The target is a toxin from Rhizobium.

Target sequence: MSGRYRLTPKAADDLKAINDYTARQWGHEQRRKYLGELRHRFRWLAEQPLLGRARPELRDNCYSYTQGEHLIFYAIRSPDIEILSVIHNGSLPDFLRR

Starting binder, a minibinder of 86 residues: MLSEETKKEIEALLEEYYKVLSKFRESKSEEARRIYKEALDTIAFELILLAGGNKELIELAQQMANADSDSKEEAAKRFLEVSRSQ

Co-folded model of the target and the binder:
């Protein structure tokens, strides 16, 4: 069962916002493609969690990876990962603000 | 609050999920099972997008992706029940 990912409620909410935004801006087909690429990246990071960038300056057990216009933040919870948030590049995720 | 349009979309996705789950259970080929597993995971992800922020729906969809086939089916049934009450 190793190499799976789980979304926090915050991350799922972030994905819904991205889904709605991309549908409005680029239409349904591009929305599906973009969200599918995010899902693929989550799986890829779950299989190889140390390929992301460690972010100890933000918090312990925090890693990031850039996918398209967004930054994926995750924690390693062996054998899985937990997706903490998915934000537009340059934003500070809410979970780091407490 | 889920719109009626969203609830109809959820029902359609769950109907497809059951069909794919049946094929997954019947498959003897490792390649076929992998293909069906990928389809199940894709549907579960779409359901997460439709659930947005609802913790119970999100957890049920993650069980649909990650749990064994009997637990997947039970999670799908519960997802439908919960979504109708939203």
């Amino acid at each position: 069962m190793s190499g799976r990912y789980r979304l926090t409620p915050k991350a799922a909410d972030d994905l819904k916002a991205i889904n709605d935004y991309t549908a409005r801006q680029w239409g349904h087909e591009q929305r599906r493609k973009y969200l599918g690429e995010l899902r693929h990246r989550f799986r890829w990071l779950a299989e190889q969690p140390l390929l992301g960038r460690a972010r100890p300056e933000l918090r312990d057990n925090c890693y990031s990876y850039t996918q398209g216009e967004h930054l994926i933040f995750y924690a390693i919870r062996s054998p899985d990962i937990e997706i903490l948030s998915v934000i537009h590049n340059g934003s500070l995720p809410d979970f780091l603000r407490r | 609050m889920l719109s009626e349009e969203t609830k109809k979309e959820i029902e359609a996705l769950l109907e497809e999920y059951y069909k794919v789950l049946s094929k997954f259970r019947e498959s003897k080929s490792e390649e076929a099972r992998r293909i069906y597993k990928e389809a199940l995971d894709t549907i579960a992800f779409e359901l997460i997008l439709l659930a947005g922020g609802n913790k119970e729906l999100i957890e049920l969809a993650q069980q649909m992706a990650n749990a064994d086939s009997d637990s997947k089916e039970e999670a799908a049934k519960r997802f439908l029940e919960v979504s109708r009450s939203q």

Every structure and every binding effect described here is computed, not measured at the bench.

The first candidate makes one replacement, F45Q, in the middle of the binder's helix 2. What happens when this aromatic side chain gives way to a polar amide? The replacement is predicted to impair binding severely, so the working design stays as it was. Phe45 had rested against the target's Leu15, Leu35, Arg39 and Phe42, a largely greasy patch formed by the target's helices. With Gln45, the model no longer settles on a reliable placement. A likely reason is that a polar amide is a poor substitute for an aromatic ring among nonpolar neighbors.

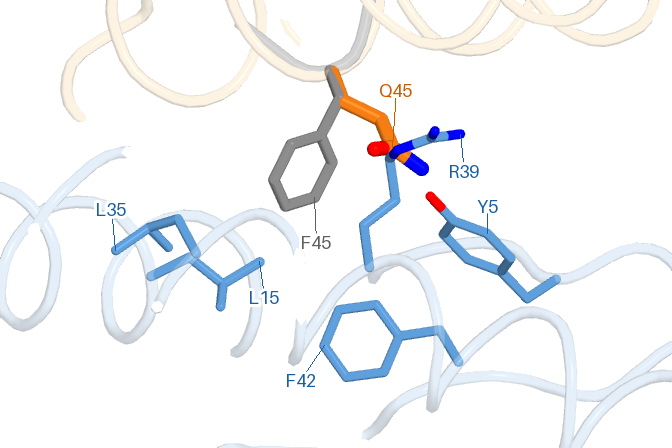
Close-up of F45Q, with the variant laid onto the earlier design's pose, the old side chain gray, the new one orange and the target's Tyr5, Leu15, Leu35, Arg39 and Phe42 blue. Each close-up shows one of several predicted models, with close polar atoms joined by dashes; only those that persist from model to model count as bonds in the text.

Next, two replacements are made together: E30P, early in the binder's helix 2, and Q62N, in its helix 3. How does the pair fare? The modelled interface deteriorates sharply, and the pair is not kept. Position 30 has no steady contact with the target before or after. Gln62 had touched the target's Arg6 and Leu7 and hydrogen-bonded to the backbone of Leu7; the shorter Asn62 keeps the hydrogen bond and the contact with Arg6 but loses the side-chain contact with Leu7. Elsewhere, the binder's Leu49 loses its contact with the target's Leu35. Proline tends to disrupt helices, which may be part of the trouble, but the two replacements cannot be separated here.

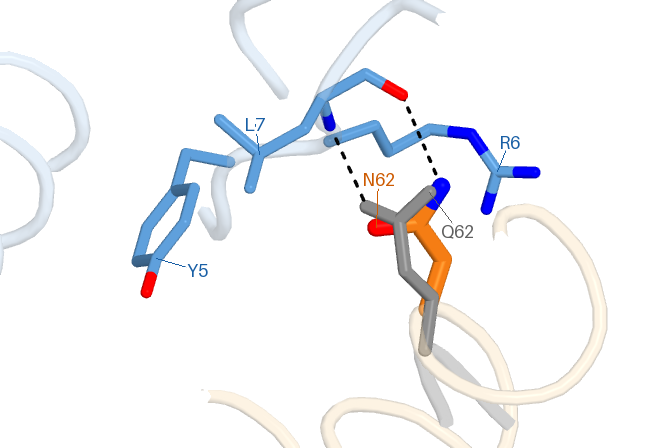
Close-up of Q62N, with the target's Tyr5, Arg6 and Leu7 drawn.

Suppose the working design instead receives I48G in helix 2 and E59N in helix 3. Does predicted binding hold up? It is greatly reduced, and the working design is unchanged. Ile48 had sat against the target's Leu7, while Glu59 had formed a salt bridge with the target's Arg6. Neither new residue has a dependable modelled position. The pair removes both a nonpolar side chain and a negative charge, either of which could matter; this candidate does not tell them apart.

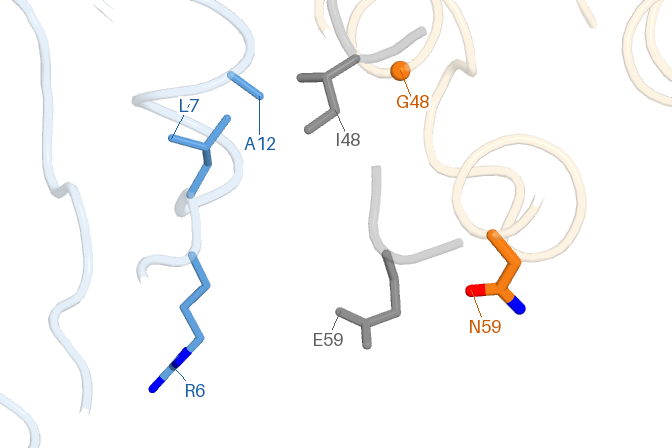
Close-up of I48G and E59N, with the target's Arg6, Leu7 and Ala12 drawn.

What does D41S do, when a small polar residue replaces an acid on helix 2? It is predicted to bind worse, though the drop is less drastic than those before it, and the replacement is dropped. Asp41 made only a glancing contact with the target's Arg39, and Ser41 does the same. The visible loss is next door, where the binder's Thr42 no longer hydrogen-bonds to Arg39. Removing a negative charge near a positive arginine is a plausible cause.

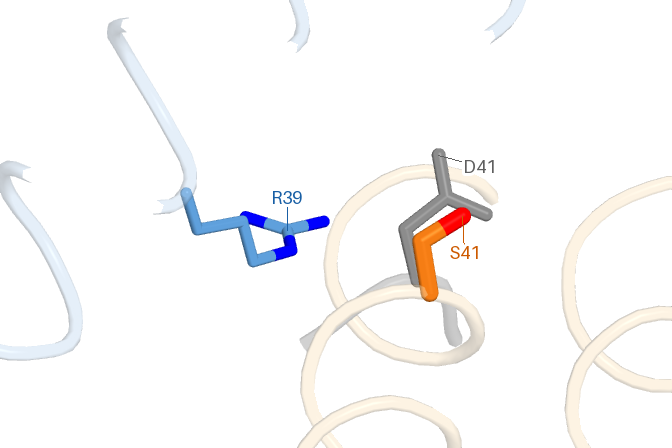
Close-up of D41S, with the target's Arg39 drawn.

The neighboring position now changes: T42K puts a long, positively charged side chain on helix 2. Is this a better or a worse partner for the target? Predicted affinity rises, and the candidate becomes the working design. Thr42 had hydrogen-bonded to the target's Arg39; Lys42 gives up that bond and lies against the same arginine instead. In helix 3, the side chain of the binder's Asn66 gains a hydrogen bond to the backbone of the target's Tyr5. Charge does not explain the gain, since lysine and arginine are both positive. Lysine's longer side chain may simply offer more surface for contact.

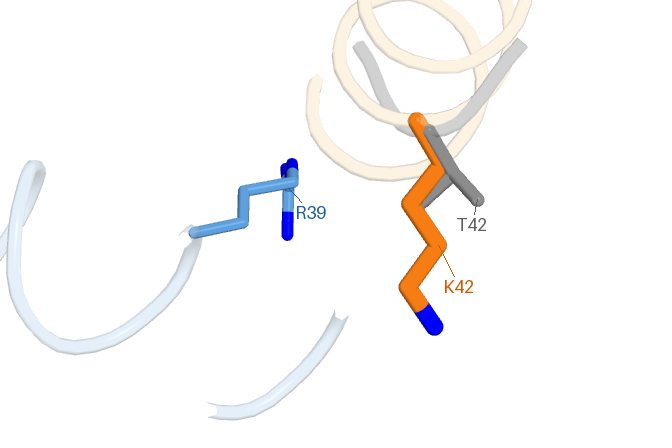
Close-up of T42K, with the target's Arg39 drawn.

With Lys42 in place, consider D41Y on helix 2 together with G53N in the loop between helices 2 and 3. What does the pair do? It is predicted to impair binding badly, and the working design stands. Asp41 had lightly touched the target's Arg39 and Arg43, and Gly53 had grazed the target's Asp13. Neither Tyr41 nor Asn53 can be placed with confidence. Losing the acid beside two arginines may contribute, but the loop replacement could equally be to blame.

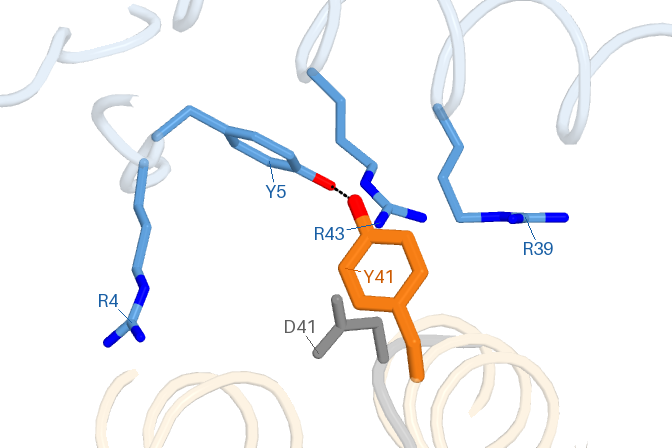
Close-up of D41Y, with the target's Arg4, Tyr5, Arg39 and Arg43 drawn.

Now E38K reverses the charge at a position one helical turn before Lys42. How does the target respond? Predicted binding is reduced, plainly though not catastrophically, and Glu38 is retained. That glutamate had formed salt bridges with the target's Arg39 and Arg43. Lys38 instead brings a positive charge close to Arg43. Replacing attraction with repulsion is the likely reason.

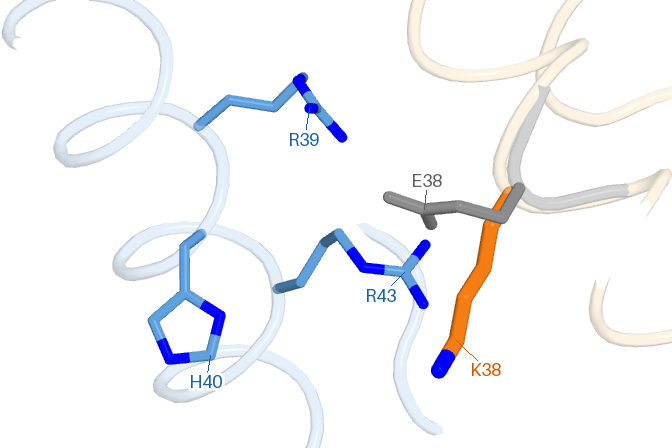
Close-up of E38K, with the target's Arg39, His40 and Arg43 drawn.

At position 41, D41E keeps the negative charge but lengthens the side chain. Does the extra reach matter? Predicted binding is essentially unchanged, so Asp41 remains in the working design. Asp41 only brushed the target's Arg39 and Arg43, whereas Glu41 forms salt bridges with both. On contacts alone one might expect a gain, and the model does not show why none appears. Perhaps bridges to such exposed, charged side chains add little here.

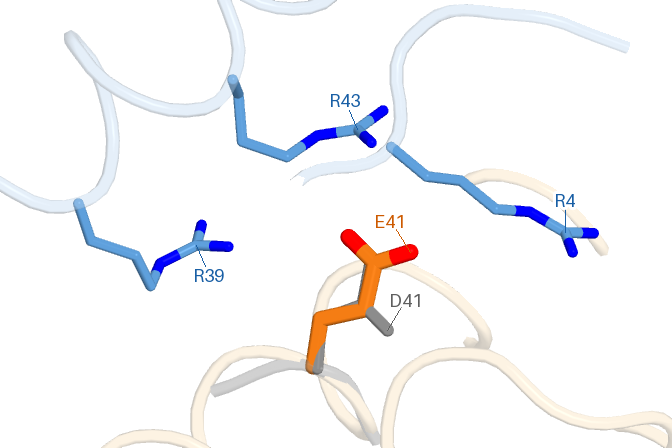
Close-up of D41E, with the target's Arg4, Arg39 and Arg43 drawn.

Two nonpolar residues of helix 2 change in the next candidate, through F45T and I48H. What becomes of the interface? It deteriorates severely in the model, and both original residues stay. Phe45 had covered the target's Leu15, Leu35, Arg39 and Phe42, and Ile48 had met the target's Leu7. Neither Thr45 nor His48 has a reliable placement. Both are more polar than the residues they replace, which probably suits this nonpolar area poorly, though their shares of the loss are not resolved.

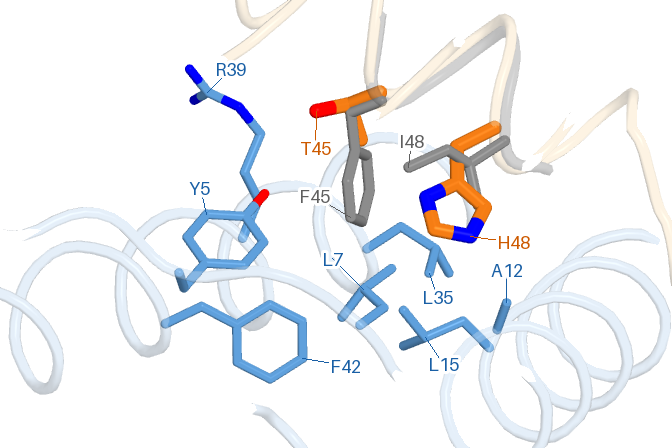
Close-up of F45T and I48H, with the variant laid onto the earlier design's pose and the target's Tyr5, Leu7, Ala12, Leu15, Leu35, Arg39 and Phe42 drawn.

What if G53L fills the loop position while Q62N shortens the side chain in helix 3? The candidate is predicted to bind much worse, and the working design is kept. Yet Leu53 makes fuller contact with the target's Asp13 than Gly53 did. Asn62 retains Gln62's contact with Arg6 and its hydrogen bond to the backbone of Leu7, losing only the side-chain contact with Leu7. The binder's Ile48 and Ile58 even gain contacts, with the target's Ala12 and Pro9 respectively. The contacts do not account for so large a loss, and the pair leaves its source open.

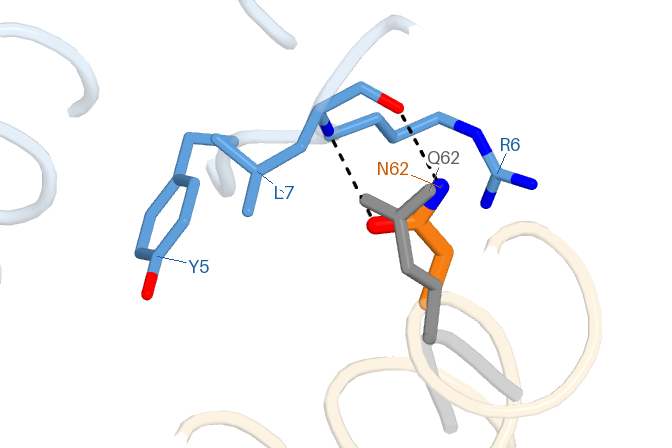
Close-up of Q62N, with the target's Tyr5, Arg6 and Leu7 drawn.

The loop glycine changes again, this time to an aromatic residue, in a candidate carrying G53Y and, at the start of helix 3, K55M. Is the combination useful? Predicted affinity falls steeply, and neither replacement is adopted. Tyr53 hydrogen-bonds to the target's Asp13 and lies against it, where Gly53 had merely grazed it. Met55 still touches the target's Pro9, as Lys55 did. However, the whole binder shifts in its modelled pose, and Lys37 is no longer near the target's like-charged Arg4. The bulkier loop residue may force that shift, but Met55 cannot be excluded.

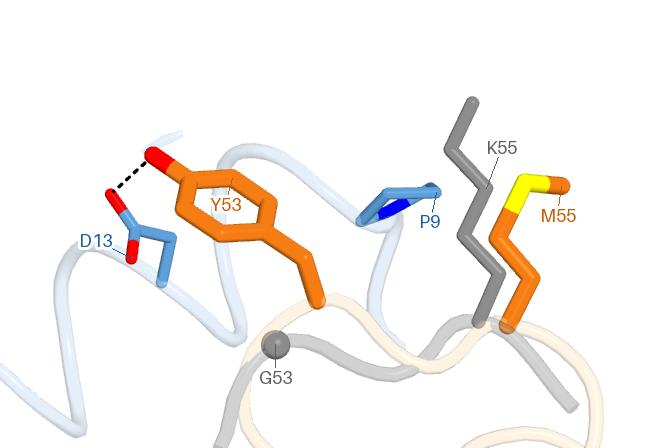
Close-up of G53Y and K55M, with the target's Pro9 and Asp13 drawn.

Two conservative replacements come next on helix 2: E38D shortens an acid, and I48V trims a nonpolar side chain. Do such modest changes register? Together they are predicted to improve binding, and this candidate becomes the working design. Asp38 preserves Glu38's salt bridges with the target's Arg39 and Arg43 and also lies against Arg43. Val48 keeps Ile48's contact with Leu7. Nearby, the binder's Asp41 now forms a salt bridge with Arg39. Both replacements conserve the chemistry of their positions, which fits the result, but the credit cannot be divided between them.

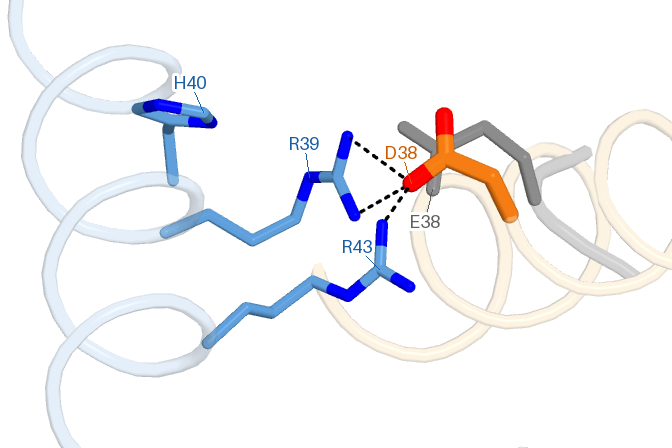
Close-up of E38D, with the target's Arg39, His40 and Arg43 drawn.

Near the end of helix 2, A51I enlarges a small nonpolar residue. Does bulk at this position help? The replacement is predicted to improve binding, and it is carried forward. Ala51 had no steady contact with the target, and Ile51 only skims the target's Lys16, so the benefit does not seem to come from direct contact. Other binder residues change more: Val48 reaches Ala12, Ile58 reaches Pro9, and the backbone of Gly53 hydrogen-bonds to Asp13. Against that, Gln62 loses its contact with Leu7, and Asn66 loses its hydrogen bond to the backbone of Tyr5. The larger side chain may act indirectly, by slightly altering how the binder sits.

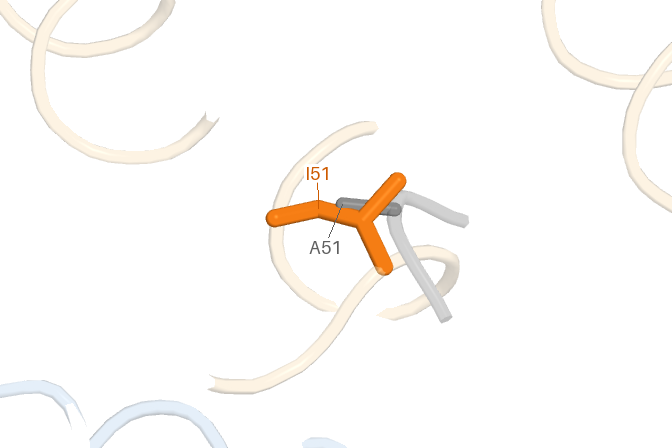
Close-up of A51I, with no target residue close enough to be drawn.

In helix 3, E59F swaps a charged side chain for an aromatic one. What does the interface make of it? Predicted binding is about the same, so Glu59 stays. Glu59 had formed a salt bridge with the target's Arg6; Phe59 has no steady contact with the target at all. Meanwhile, the binder's Asp41 adds a salt bridge with Arg43. That new bridge may offset the lost one, or the original may have contributed little.

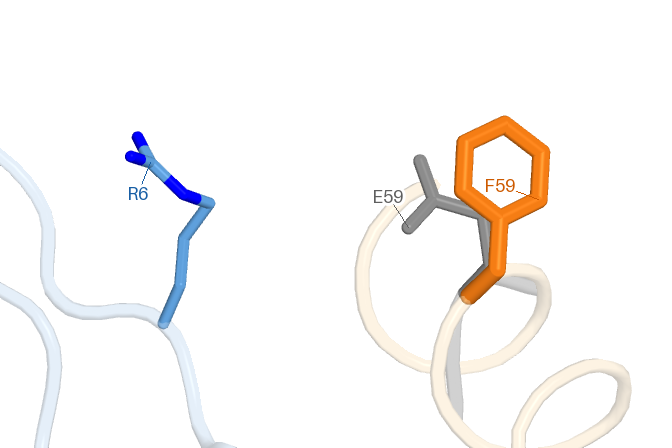
Close-up of E59F, with the target's Arg6 drawn.

Position 45 is revisited with F45H, which keeps an aromatic ring but makes it smaller and more polar. Is aromaticity enough? The modelled interface deteriorates greatly, and Phe45 is retained. His45 still touches the target's Arg39 but loses Phe45's contacts with Leu15, Leu35 and Phe42. The binder's Asp41 also loses its salt bridge with Arg39, while Lys55 gains a contact with Pro9 that does not compensate. The nonpolar neighbors probably favor the larger, greasier ring.

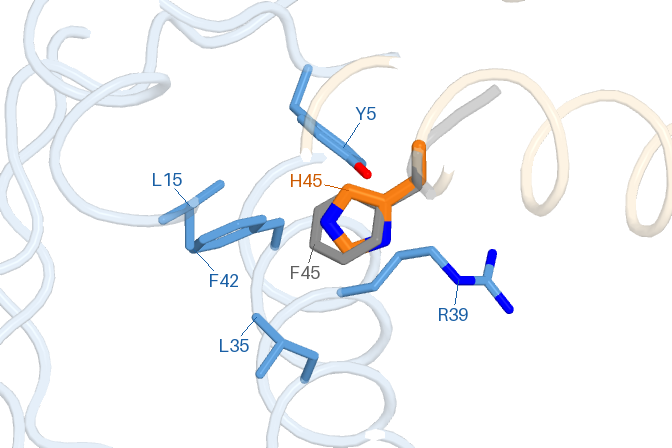
Close-up of F45H, with the target's Tyr5, Leu15, Leu35, Arg39 and Phe42 drawn.

The next candidate pairs D41E on helix 2 with I58V on helix 3. Do a longer acid and a slimmer nonpolar residue change the outcome? Predicted affinity neither rises nor falls noticeably, and the working design remains. Asp41 had a salt bridge with the target's Arg39; Glu41 bridges both Arg39 and Arg43 and also hydrogen-bonds to Tyr5. Ile58 had rested against Pro9 and Ala12, whereas Val58 has only slight contact with Leu7 and Ala12. The binder's Lys55 picks up Pro9. Gains on one helix may balance losses on the other.

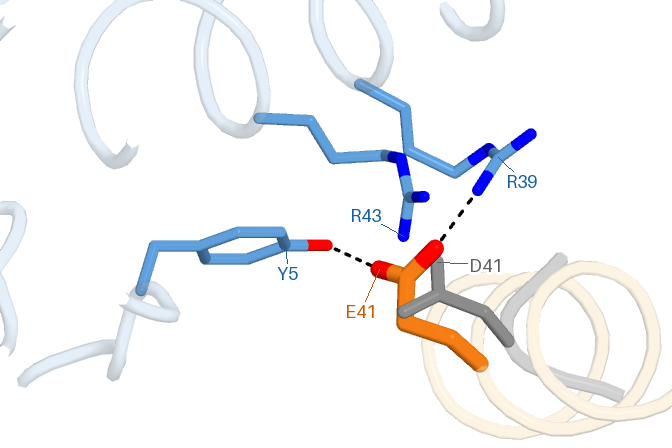
Close-up of D41E, with the target's Tyr5, Arg39 and Arg43 drawn.

What, then, does I58V do alone? Predicted binding is again unchanged to any meaningful degree, and Ile58 stays in place. Val58 trades Ile58's contacts with the target's Pro9 and Ala12 for one with Leu7. Lys55 makes contact with Pro9, and Asp38 lies against Arg43. Both side chains are nonpolar and similar in size, which may be why the interface tolerates the exchange.

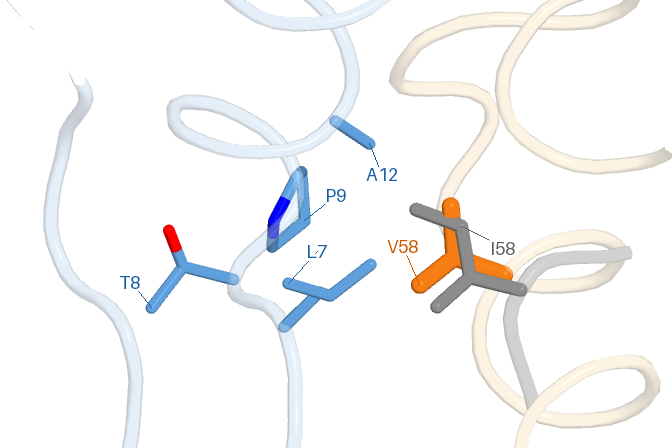
Close-up of I58V, with the target's Leu7, Thr8, Pro9 and Ala12 drawn.

The best design overall is therefore the one reached with A51I, which also carries T42K, E38D and I48V. It is predicted to bind far better than the starting binder.

Final binder: MLSEETKKEIEALLEEYYKVLSKFRESKSEEARRIYKDALDKIAFELVLLIGGNKELIELAQQMANADSDSKEEAAKRFLEVSRSQ

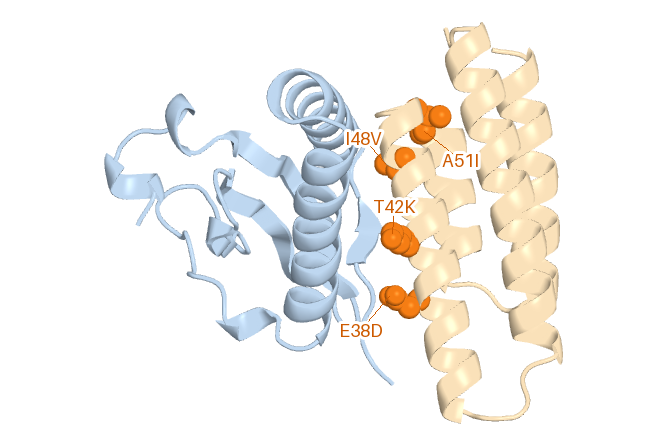
The whole final complex, with the target pale blue, the binder pale orange and the side chains that differ from the start shown as orange spheres.

What does this target want from a binder? Above all, the predictions favor a large, nonpolar aromatic residue at position 45, set against the target's Leu15, Leu35, Arg39 and Phe42. Gln and His each cause a large predicted loss there, and Thr appears in a failed pair. Position 48 seems to suit a compact branched nonpolar residue facing Leu7 and Ala12: Val belongs to an improved pair, while Gly and His belong to failed ones. Leu49, which meets Leu15, Asn19 and Leu35, was never varied, so its importance is only suggested by its contacts. At position 58, Ile and Val serve about equally well.

Facing the target's Arg39 and Arg43, the predictions favor acids at positions 38 and 41. Lys38 and Ser41 are each predicted to weaken binding, while Asp41 and Glu41 perform alike. Charge matching is not the whole story, though: Lys42 is favored over Thr42 despite lying near arginines, and more salt bridges do not always bring a predicted gain. The bridge from Glu59 to Arg6 looks dispensable, since Phe59 does about as well. Ile is favored over Ala at position 51, probably through indirect effects.

Some cautions remain less certain. Gly53 is the safer choice in the loop, because Asn, Leu and Tyr all appear in candidates with large predicted losses, but always beside a second replacement. Gln62 is likewise safer than Asn62, and proline at position 30 and Met at position 55 are best avoided until tested alone. The broad lesson is to keep the nonpolar center greasy, keep acids facing the arginine pair, and not to assume that an added contact means stronger predicted binding.